Editing a minibinder against a DUF4494 protein

The target is a DUF4494 domain-containing protein from Prevotellaceae, possibly a single domain of it.

Target sequence: MKYVAAAFAAVAMTLSFSSCSRDLDPDVDSMGWYRCEVTLDNQGSLSEEGVAAFEDAVNAAYGLEHGATHYFSHCTKAYMESNYNATVALSNDKNEIFTKIIAPVVASQGVSDFTVKFAFEEQITSKNAEGEEVKTVKELKSVIYKASDLK

Starting binder: SEEKIKKIIKLLKQAIKQFKLMIKAYLRYRDKHKDDDDDDDVEEYKKNLIKDLKNLTKIMIRHIILILNQ

Predicted structure:
């Protein structure tokens, strides 16, 4: 019974792409491990409480559990890149990094000398000379937002 | 507006396609590691799949909000 669902799903996907048998895009093999991560680039004058306020603001803005932005998603590169591009295309006054993260932190902490990094990243699994799995993080794209540019 | 609705529909279709690929990947992984008993590695993969589906759902909602604010 546990393998029936797998076989059904595989058959359904095959039937869905029957006209493109030579072109298997997208398929499972095209997926990787990607994230868009929001971190403090330079803490500036933020206290420990200010750093906690920043993390809370990130989680609130993305609707995620605390720290969940550090989690890599199993998805296509294009899907996660579209999330990155949608964010960086916005002017500062429309960008959630500014409106929902930087602004409330500046308001509650009274400082604006910190910077925020927004990075599109890939986790790559390889093997070292001993055959052990090694996971590395490759930054694909990033942008630095200055809290002093808040307006 | 009709243009905003079209963008949202396209986004939903892309998200559904991505969800199907993620589920297909899990099922292939589970089938590849076929034992009579559940494997700890298979159970961990399923747990992470659930986290991934939650994360991608939240990202999709964020994109919808961005479109509506345009």
């Amino acid at each position: 019974m546990k393998y029936v669902a797998a076989a059904f799903a595989a058959v359904a996907m095959t039937l869905s792409f029957s006209s493109c048998s030579r072109d298997l895009d997208p398929d499972v093999d095209s997926m990787g491990w990607y994230r868009c991560e929001v971190t403090l680039d330079n803490q500036g004058s933020l206290s420990e409480e200010g750093v906690a306020a920043f993390e809370d603001a990130v989680n609130a803005a993305y609707g995620l559990e605390h720290g969940a932005t550090h989690y890599f998603s199993h998805c296509t590169k294009a899907y996660m890149e579209s999330n990155y591009n949608a964010t960086v295309a916005l002017s500062n006054d429309k960008n959630e990094i500014f409106t929902k993260i930087i602004a409330p932190v500046v308001a509650s902490q009274g400082v604006s000398d910190f910077t925020v990094k927004f990075a599109f990243e890939e986790q790559i699994t390889s093997k070292n000379a001993e055959g052990e799995e090694v996971k590395t993080v490759k930054e694909l794209k990033s942008v630095i937002y200055k809290a002093s540019d808040l307006k | 507006s009709e243009e905003k609705i079209k963008k949202i529909i396209k986004l939903l279709k892309q998200a559904i396609k991505q969800f199907k690929l993620m589920i297909k990947a899990y099922l292939r992984y589970r089938d590849k590691h076929k034992d009579d008993d559940d494997d700890d590695d298979v159970e961990e993969y399923k747990k992470n799949l659930i986290k991934d589906l939650k994360n991608l759902t939240k990202i999709m909602i964020r994109h919808i909000i961005l479109i509506l604010n345009q």

All structures and binding changes here are computed predictions, unconfirmed by measurement.

The starting binder is the running best, and its K58 packs on the target's L64. Does K58->L improve binding over the running best?

Prediction: No, binding is on a par, and the edit is dropped. Leucine keeps the L64 contact, suggesting that lysine's carbon chain matters more here than its charge.

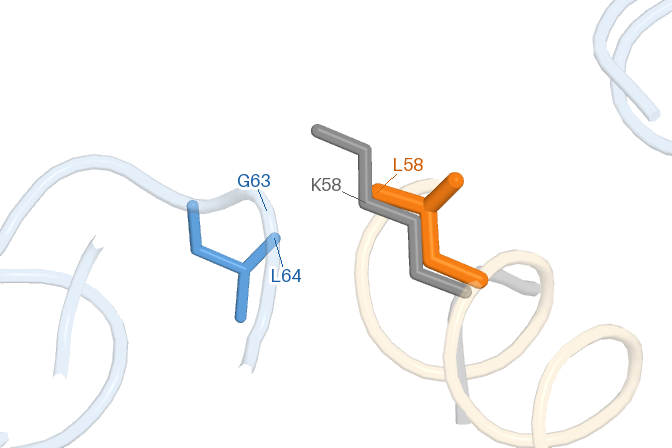
K58->L beside the target's G63 and L64, with the old side chain gray, the new one orange and target residues blue. Throughout, dashed lines are the polar contacts of just the one model drawn; the description keeps to bonds found in a majority of the models.

The binder's K51 rests on the target's Y71. Is K51->S beneficial, detrimental or neutral?

Prediction: Neutral, so K51 stays. The binder shifts and serine still reaches Y71, so a long, charged side chain seems unnecessary.

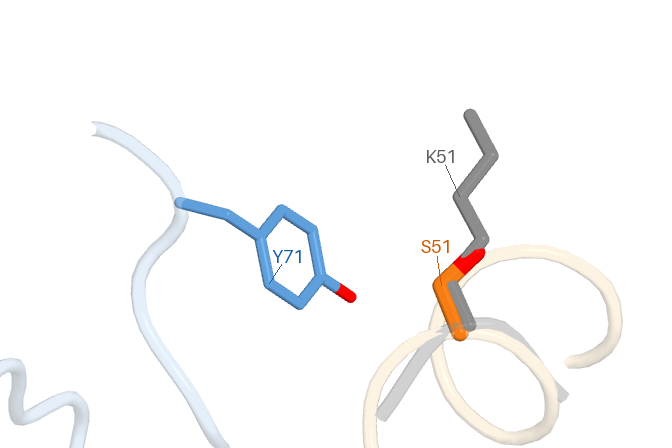
K51->S beside the target's Y71.

The binder's A25 grazes the target's V28, M31 and H74. Its L56 packs on the target's Y79, with a backbone hydrogen bond, and its R62 packs on Y62, hydrogen-bonds to T87 and forms a salt bridge with E96. Do A25->L, L56->F and R62->H together leave binding unchanged?

Prediction: No, binding drops sharply, and all three are discarded. No reliable bound structure emerges. The shorter, mostly uncharged histidine may forfeit the salt bridge, but no single edit can be blamed from this design.

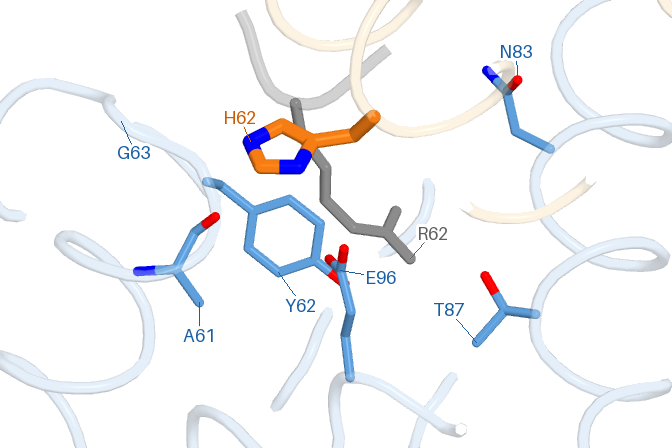
R62->H near the target's Y62, T87 and E96.

The binder's D36 lies in a loop without lasting target contact. Which direction does binding move with D36->W?

Prediction: Nowhere; it stays flat, and D36 remains. Tryptophan finds no partner either, probably because the target is out of reach.

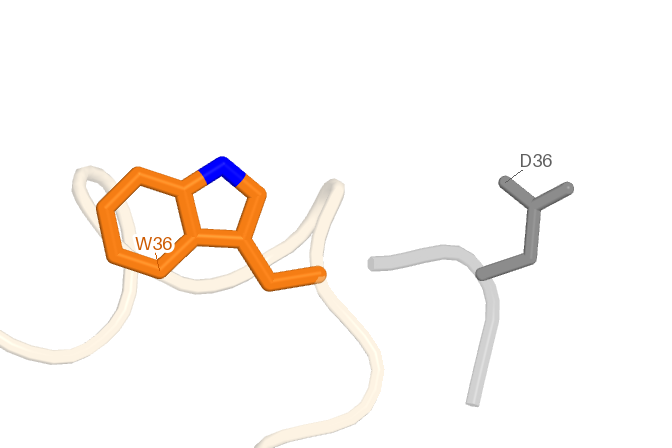
D36->W, with no target residue close enough to draw.

The binder's F19 and D40 have no steady target contacts, while its A25 skims the target's V28, M31 and H74. Does it bind better with F19->Y, A25->I and D40->E?

Prediction: No, worse, and the edits are dropped. The binder's placement becomes uncertain. Isoleucine is a plausible suspect, since only position 25 was at the interface.

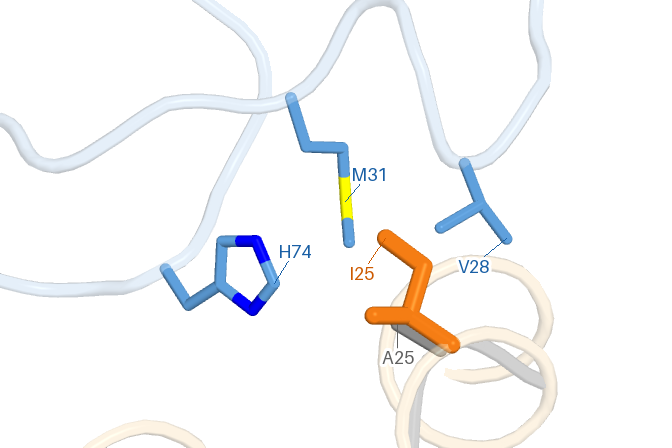
A25->I near the target's V28, M31 and H74.

The binder's K17 and R30 also lack steady contacts, and its A25 touches the target only lightly. Are K17->I, A25->M and R30->V together a gain or a loss for binding?

Prediction: Seemingly a loss, so none is kept. No dependable complex is modelled. A larger hydrophobic residue at 25 again accompanies a decline, though the other edits may contribute.

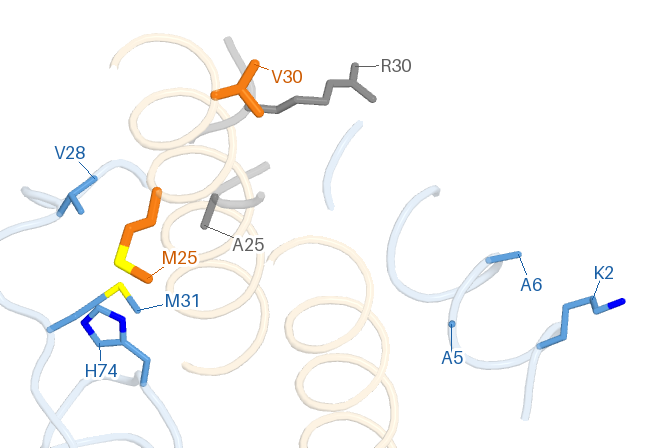
A25->M and R30->V with the target's K2, A5, A6, V28, M31 and H74.

The binder's A25 sits at the edge of the target's V28, M31 and H74. Does A25->V alone improve on the running best?

Prediction: No, binding declines, and alanine stays. The bound position is unresolved, but this edit is isolated: even a small, branched hydrophobic side chain seems to suit the spot poorly.

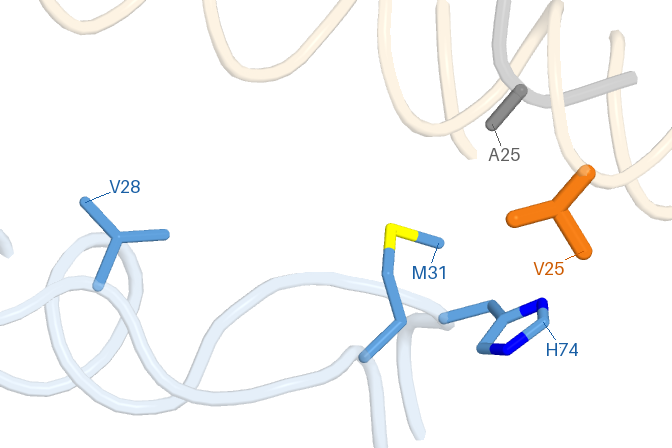
A25->V beside the target's V28, M31 and H74.

Leucine branches farther from the backbone than valine. At the same lightly touching position, is A25->L alone beneficial, detrimental or neutral?

Prediction: Detrimental, and it is discarded. Again there is no trustworthy bound structure. Added hydrophobic bulk may fit badly beside the target's polar H74, which could partly explain the earlier combined losses.

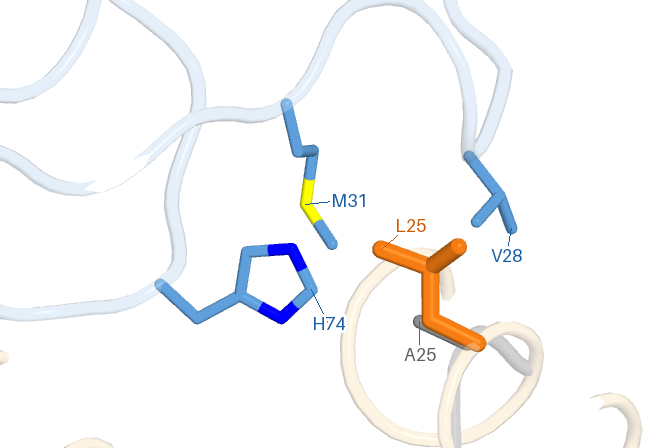
A25->L beside the target's V28, M31 and H74.

The binder's D31, on the first helix, makes no lasting target contact. Does D31->L leave binding unchanged?

Prediction: Yes, essentially unchanged, so D31 stays. Leucine also remains clear of the target, and the binder's K24 loses its packing on the target's V28 at no evident cost.

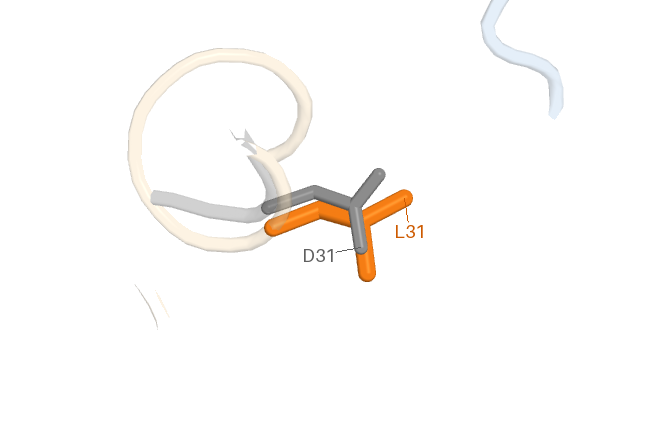
D31->L, with no target residue within drawing range.

The binder's L21 packs on the target's D27 and M31, its H63 packs on N83 and A86, and its M60 has no steady partner. Which way does binding move with L21->I, M60->Y and H63->N?

Prediction: Downward, and the set is dropped. The model cannot place the binder with confidence. Reshaping two packing residues may be responsible, but the three effects cannot be separated.

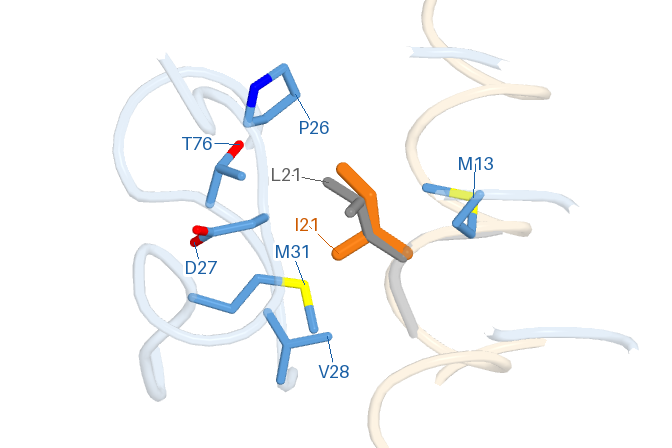
L21->I near the target's D27, V28 and M31.

The binder's D31 and D36 stay off the target, while its L56 packs on and backbone-bonds to the target's Y79. Does it bind better with D31->S, D36->E and L56->F?

Prediction: No, about the same, so nothing is carried forward. Phenylalanine spreads across the target's S73, C75, Y79 and M80, but the backbone hydrogen bond disappears. The ring seems tolerated, making it an unlikely cause of the earlier sharp drop.

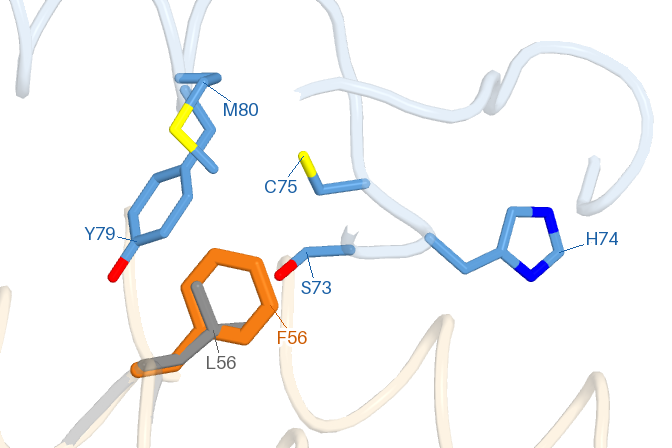
L56->F among the target's S73, C75, Y79 and M80.

The binder's R28 packs on the target's V28 and forms a salt bridge with D29. Its A25 makes only glancing contact, and its L27 nothing steady. Are A25->K, L27->I and R28->Y a gain or a loss?

Prediction: Seemingly a loss, and the running best stands. No reliable complex results. Tyrosine cannot supply the salt bridge, and lysine may be too long for position 25, though neither is tested alone.

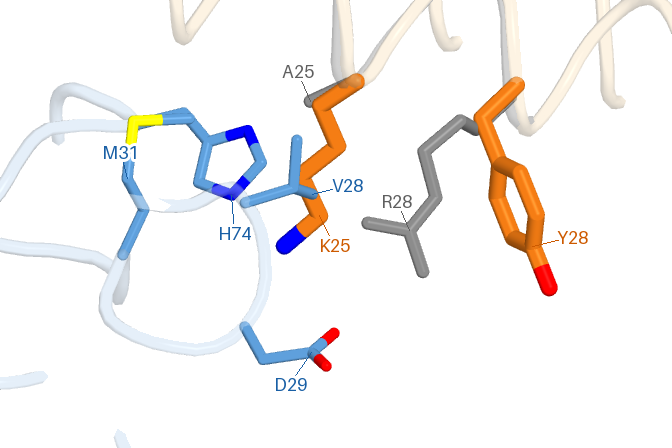
R28->Y and A25->K near the target's V28, D29, M31 and H74.

The binder's N55, on the second helix, just brushes the target's Y71. Does N55->F improve binding over the running best?

Prediction: Yes, binding improves greatly, and this design becomes the running best. Phenylalanine packs on the target's L64, probably covering hydrophobic surface that asparagine suits poorly. The binder's L12 and M60 also gain contact with the target's F8, while its D52 loses a hydrogen bond to Y71.

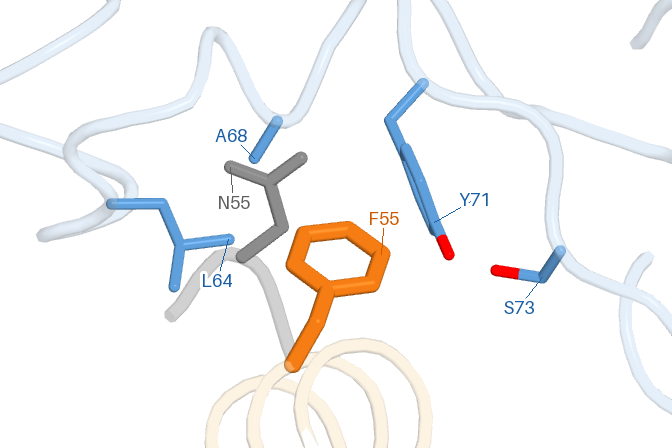
N55->F among the target's L64, A68, Y71 and S73.

The binder's A15 lightly touches the target's Y79. Is A15->L beneficial, detrimental or neutral?

Prediction: Strongly detrimental, so alanine stays. Leucine packs on Y79, but the binder shifts. Although some contacts form, its L12 leaves the target's F8 and its D52 loses a hydrogen bond to S73. The larger side chain probably pushes the binder out of its preferred position.

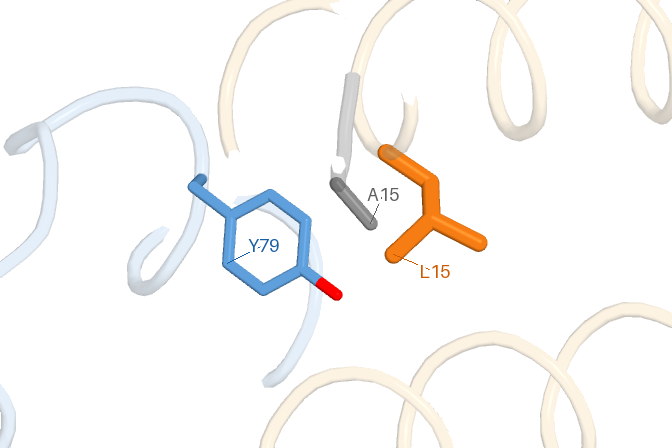
A15->L beside the target's Y79.

The binder's L66 grazes the target's L90, K94 and E96. Does L66->N leave binding unchanged?

Prediction: No, binding goes up, and N66 joins F55 in the running best. Asparagine packs on L90. A polar amide may suit the charged K94 and E96 nearby, although no hydrogen bond to them appears.

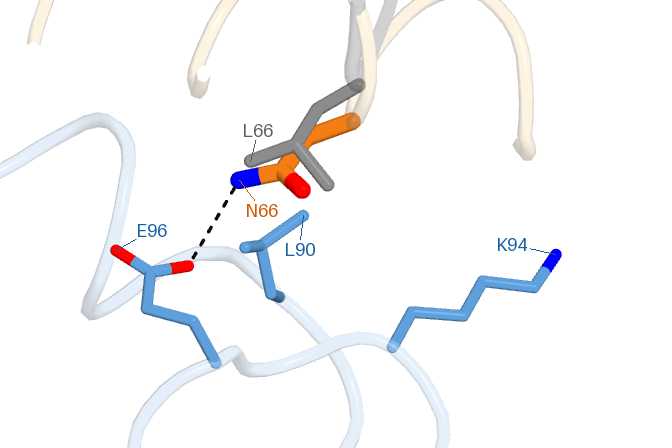
L66->N near the target's L90, K94 and E96.

The binder's F55 packs on the target's L64. Which direction does binding move with F55->N?

Prediction: Steeply downward, so F55 is retained. Asparagine still touches L64, but the binder's A15 loses the target's Y79, and its D52 loses hydrogen bonds to S73 and the H74 backbone. Touching L64 is apparently not enough; phenylalanine may also steady the surrounding interface.

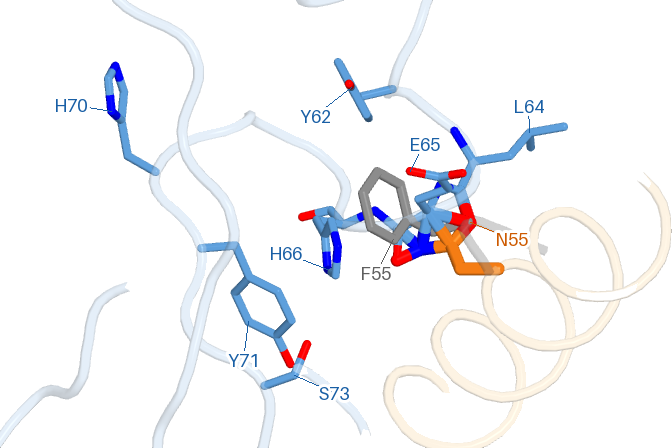
F55->N among the target's Y62, L64, Y71 and S73.

The binder's F19 skims the target's Y79, its F55 packs on L64, and its N69 skims K94. Does it bind better with F19->Y, F55->W and N69->R?

Prediction: No, much worse, and all are dropped. Tyrosine reaches the target's F8, tryptophan spans Y62, L64 and Y71, and arginine still only skims K94. The binder's D52 trades its contacts with the target's S73 and H74 for a hydrogen bond to Y71, and its I59 loses Y62. Tryptophan may be too bulky, but it is not isolated.

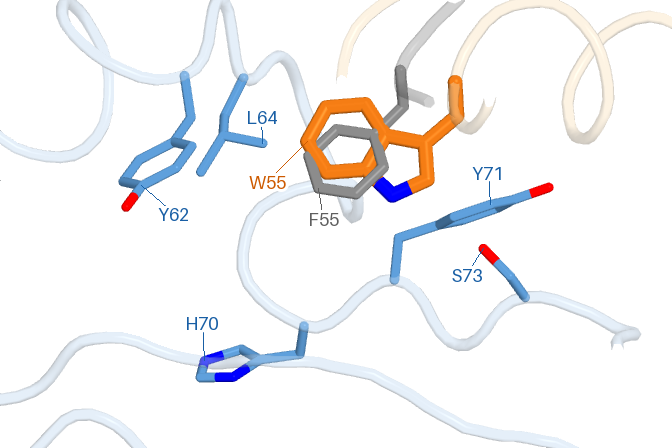
F55->W among the target's Y62, L64, H70, Y71 and S73.

The binder's Q18 packs on the target's C75 and Y79 and hydrogen-bonds to both the side chain and backbone of T76. Is Q18->I a gain or a loss?

Prediction: Seemingly a large loss, so Q18 stays. The binder has no clear bound position. Isoleucine cannot make glutamine's side-chain hydrogen bonds, which probably anchor the first helix.

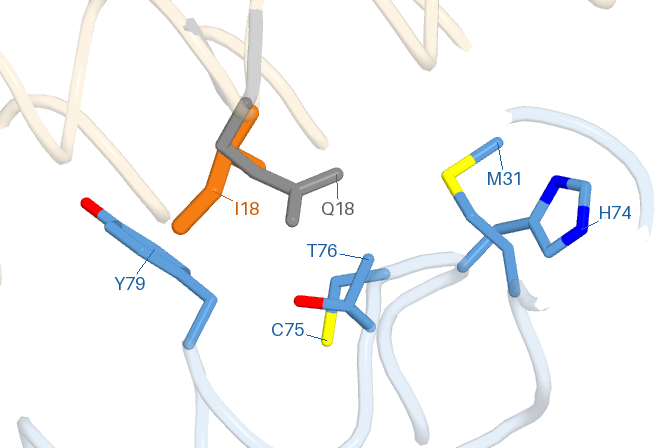
Q18->I near the target's C75, T76 and Y79.

The binder's L12 now has no steady contact, its Q14 brushes the target's Y79 and S82, and its A25 grazes V28, M31 and H74. Do L12->I, Q14->K and A25->D improve on the running best?

Prediction: Yes, binding improves, and all three are kept. Aspartate packs on V28 and M31 and hydrogen-bonds to H74, while the other two make little or no contact. A short hydrogen-bond acceptor may offer what the hydrophobic residues and lysine could not, though the credit belongs to the set.

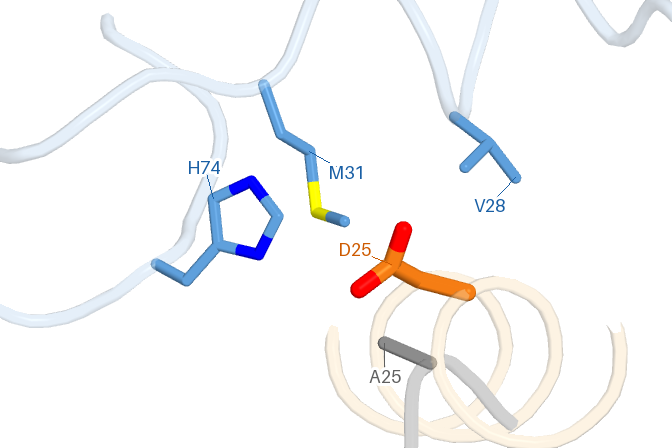
A25->D beside the target's V28, M31 and H74.

The best design overall carries L12->I, Q14->K, A25->D, N55->F and L66->N. It has a confidently modelled interface and is predicted to bind far better than the starting binder.

Final binder: SEEKIKKIIKLIKKAIKQFKLMIKDYLRYRDKHKDDDDDDDVEEYKKNLIKDLKFLTKIMIRHIINILNQ

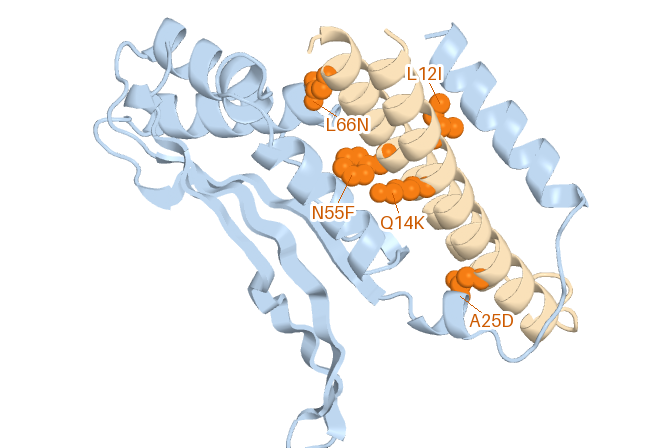
The whole final complex, with the target pale blue, the binder pale orange and side chains changed from the start as orange spheres.

On the binder's first helix, the predictions favor glutamine at 18 to hydrogen-bond with the target's T76, and a small residue at 15 against Y79. Aspartate at 25, facing the target's H74, is favored too, though only tested alongside other edits.

On the second helix, they favor phenylalanine at 55, near the target's L64, although that contact is not a steady one in the final model, and asparagine over leucine at 66. The binder's R28 and R62 form salt bridges with the target's D29 and E96, its D52 hydrogen-bonds to S73 and H74, and its L21, L56, I59 and H63 supply packing. These look worth keeping, though none was edited alone.

Binder positions 31, 36, 51 and 58 appear tolerant. The predictions argue against extra bulk at 15, larger hydrophobic residues at 25, giving up the hydrogen bonds at 18, and asparagine or possibly tryptophan at 55.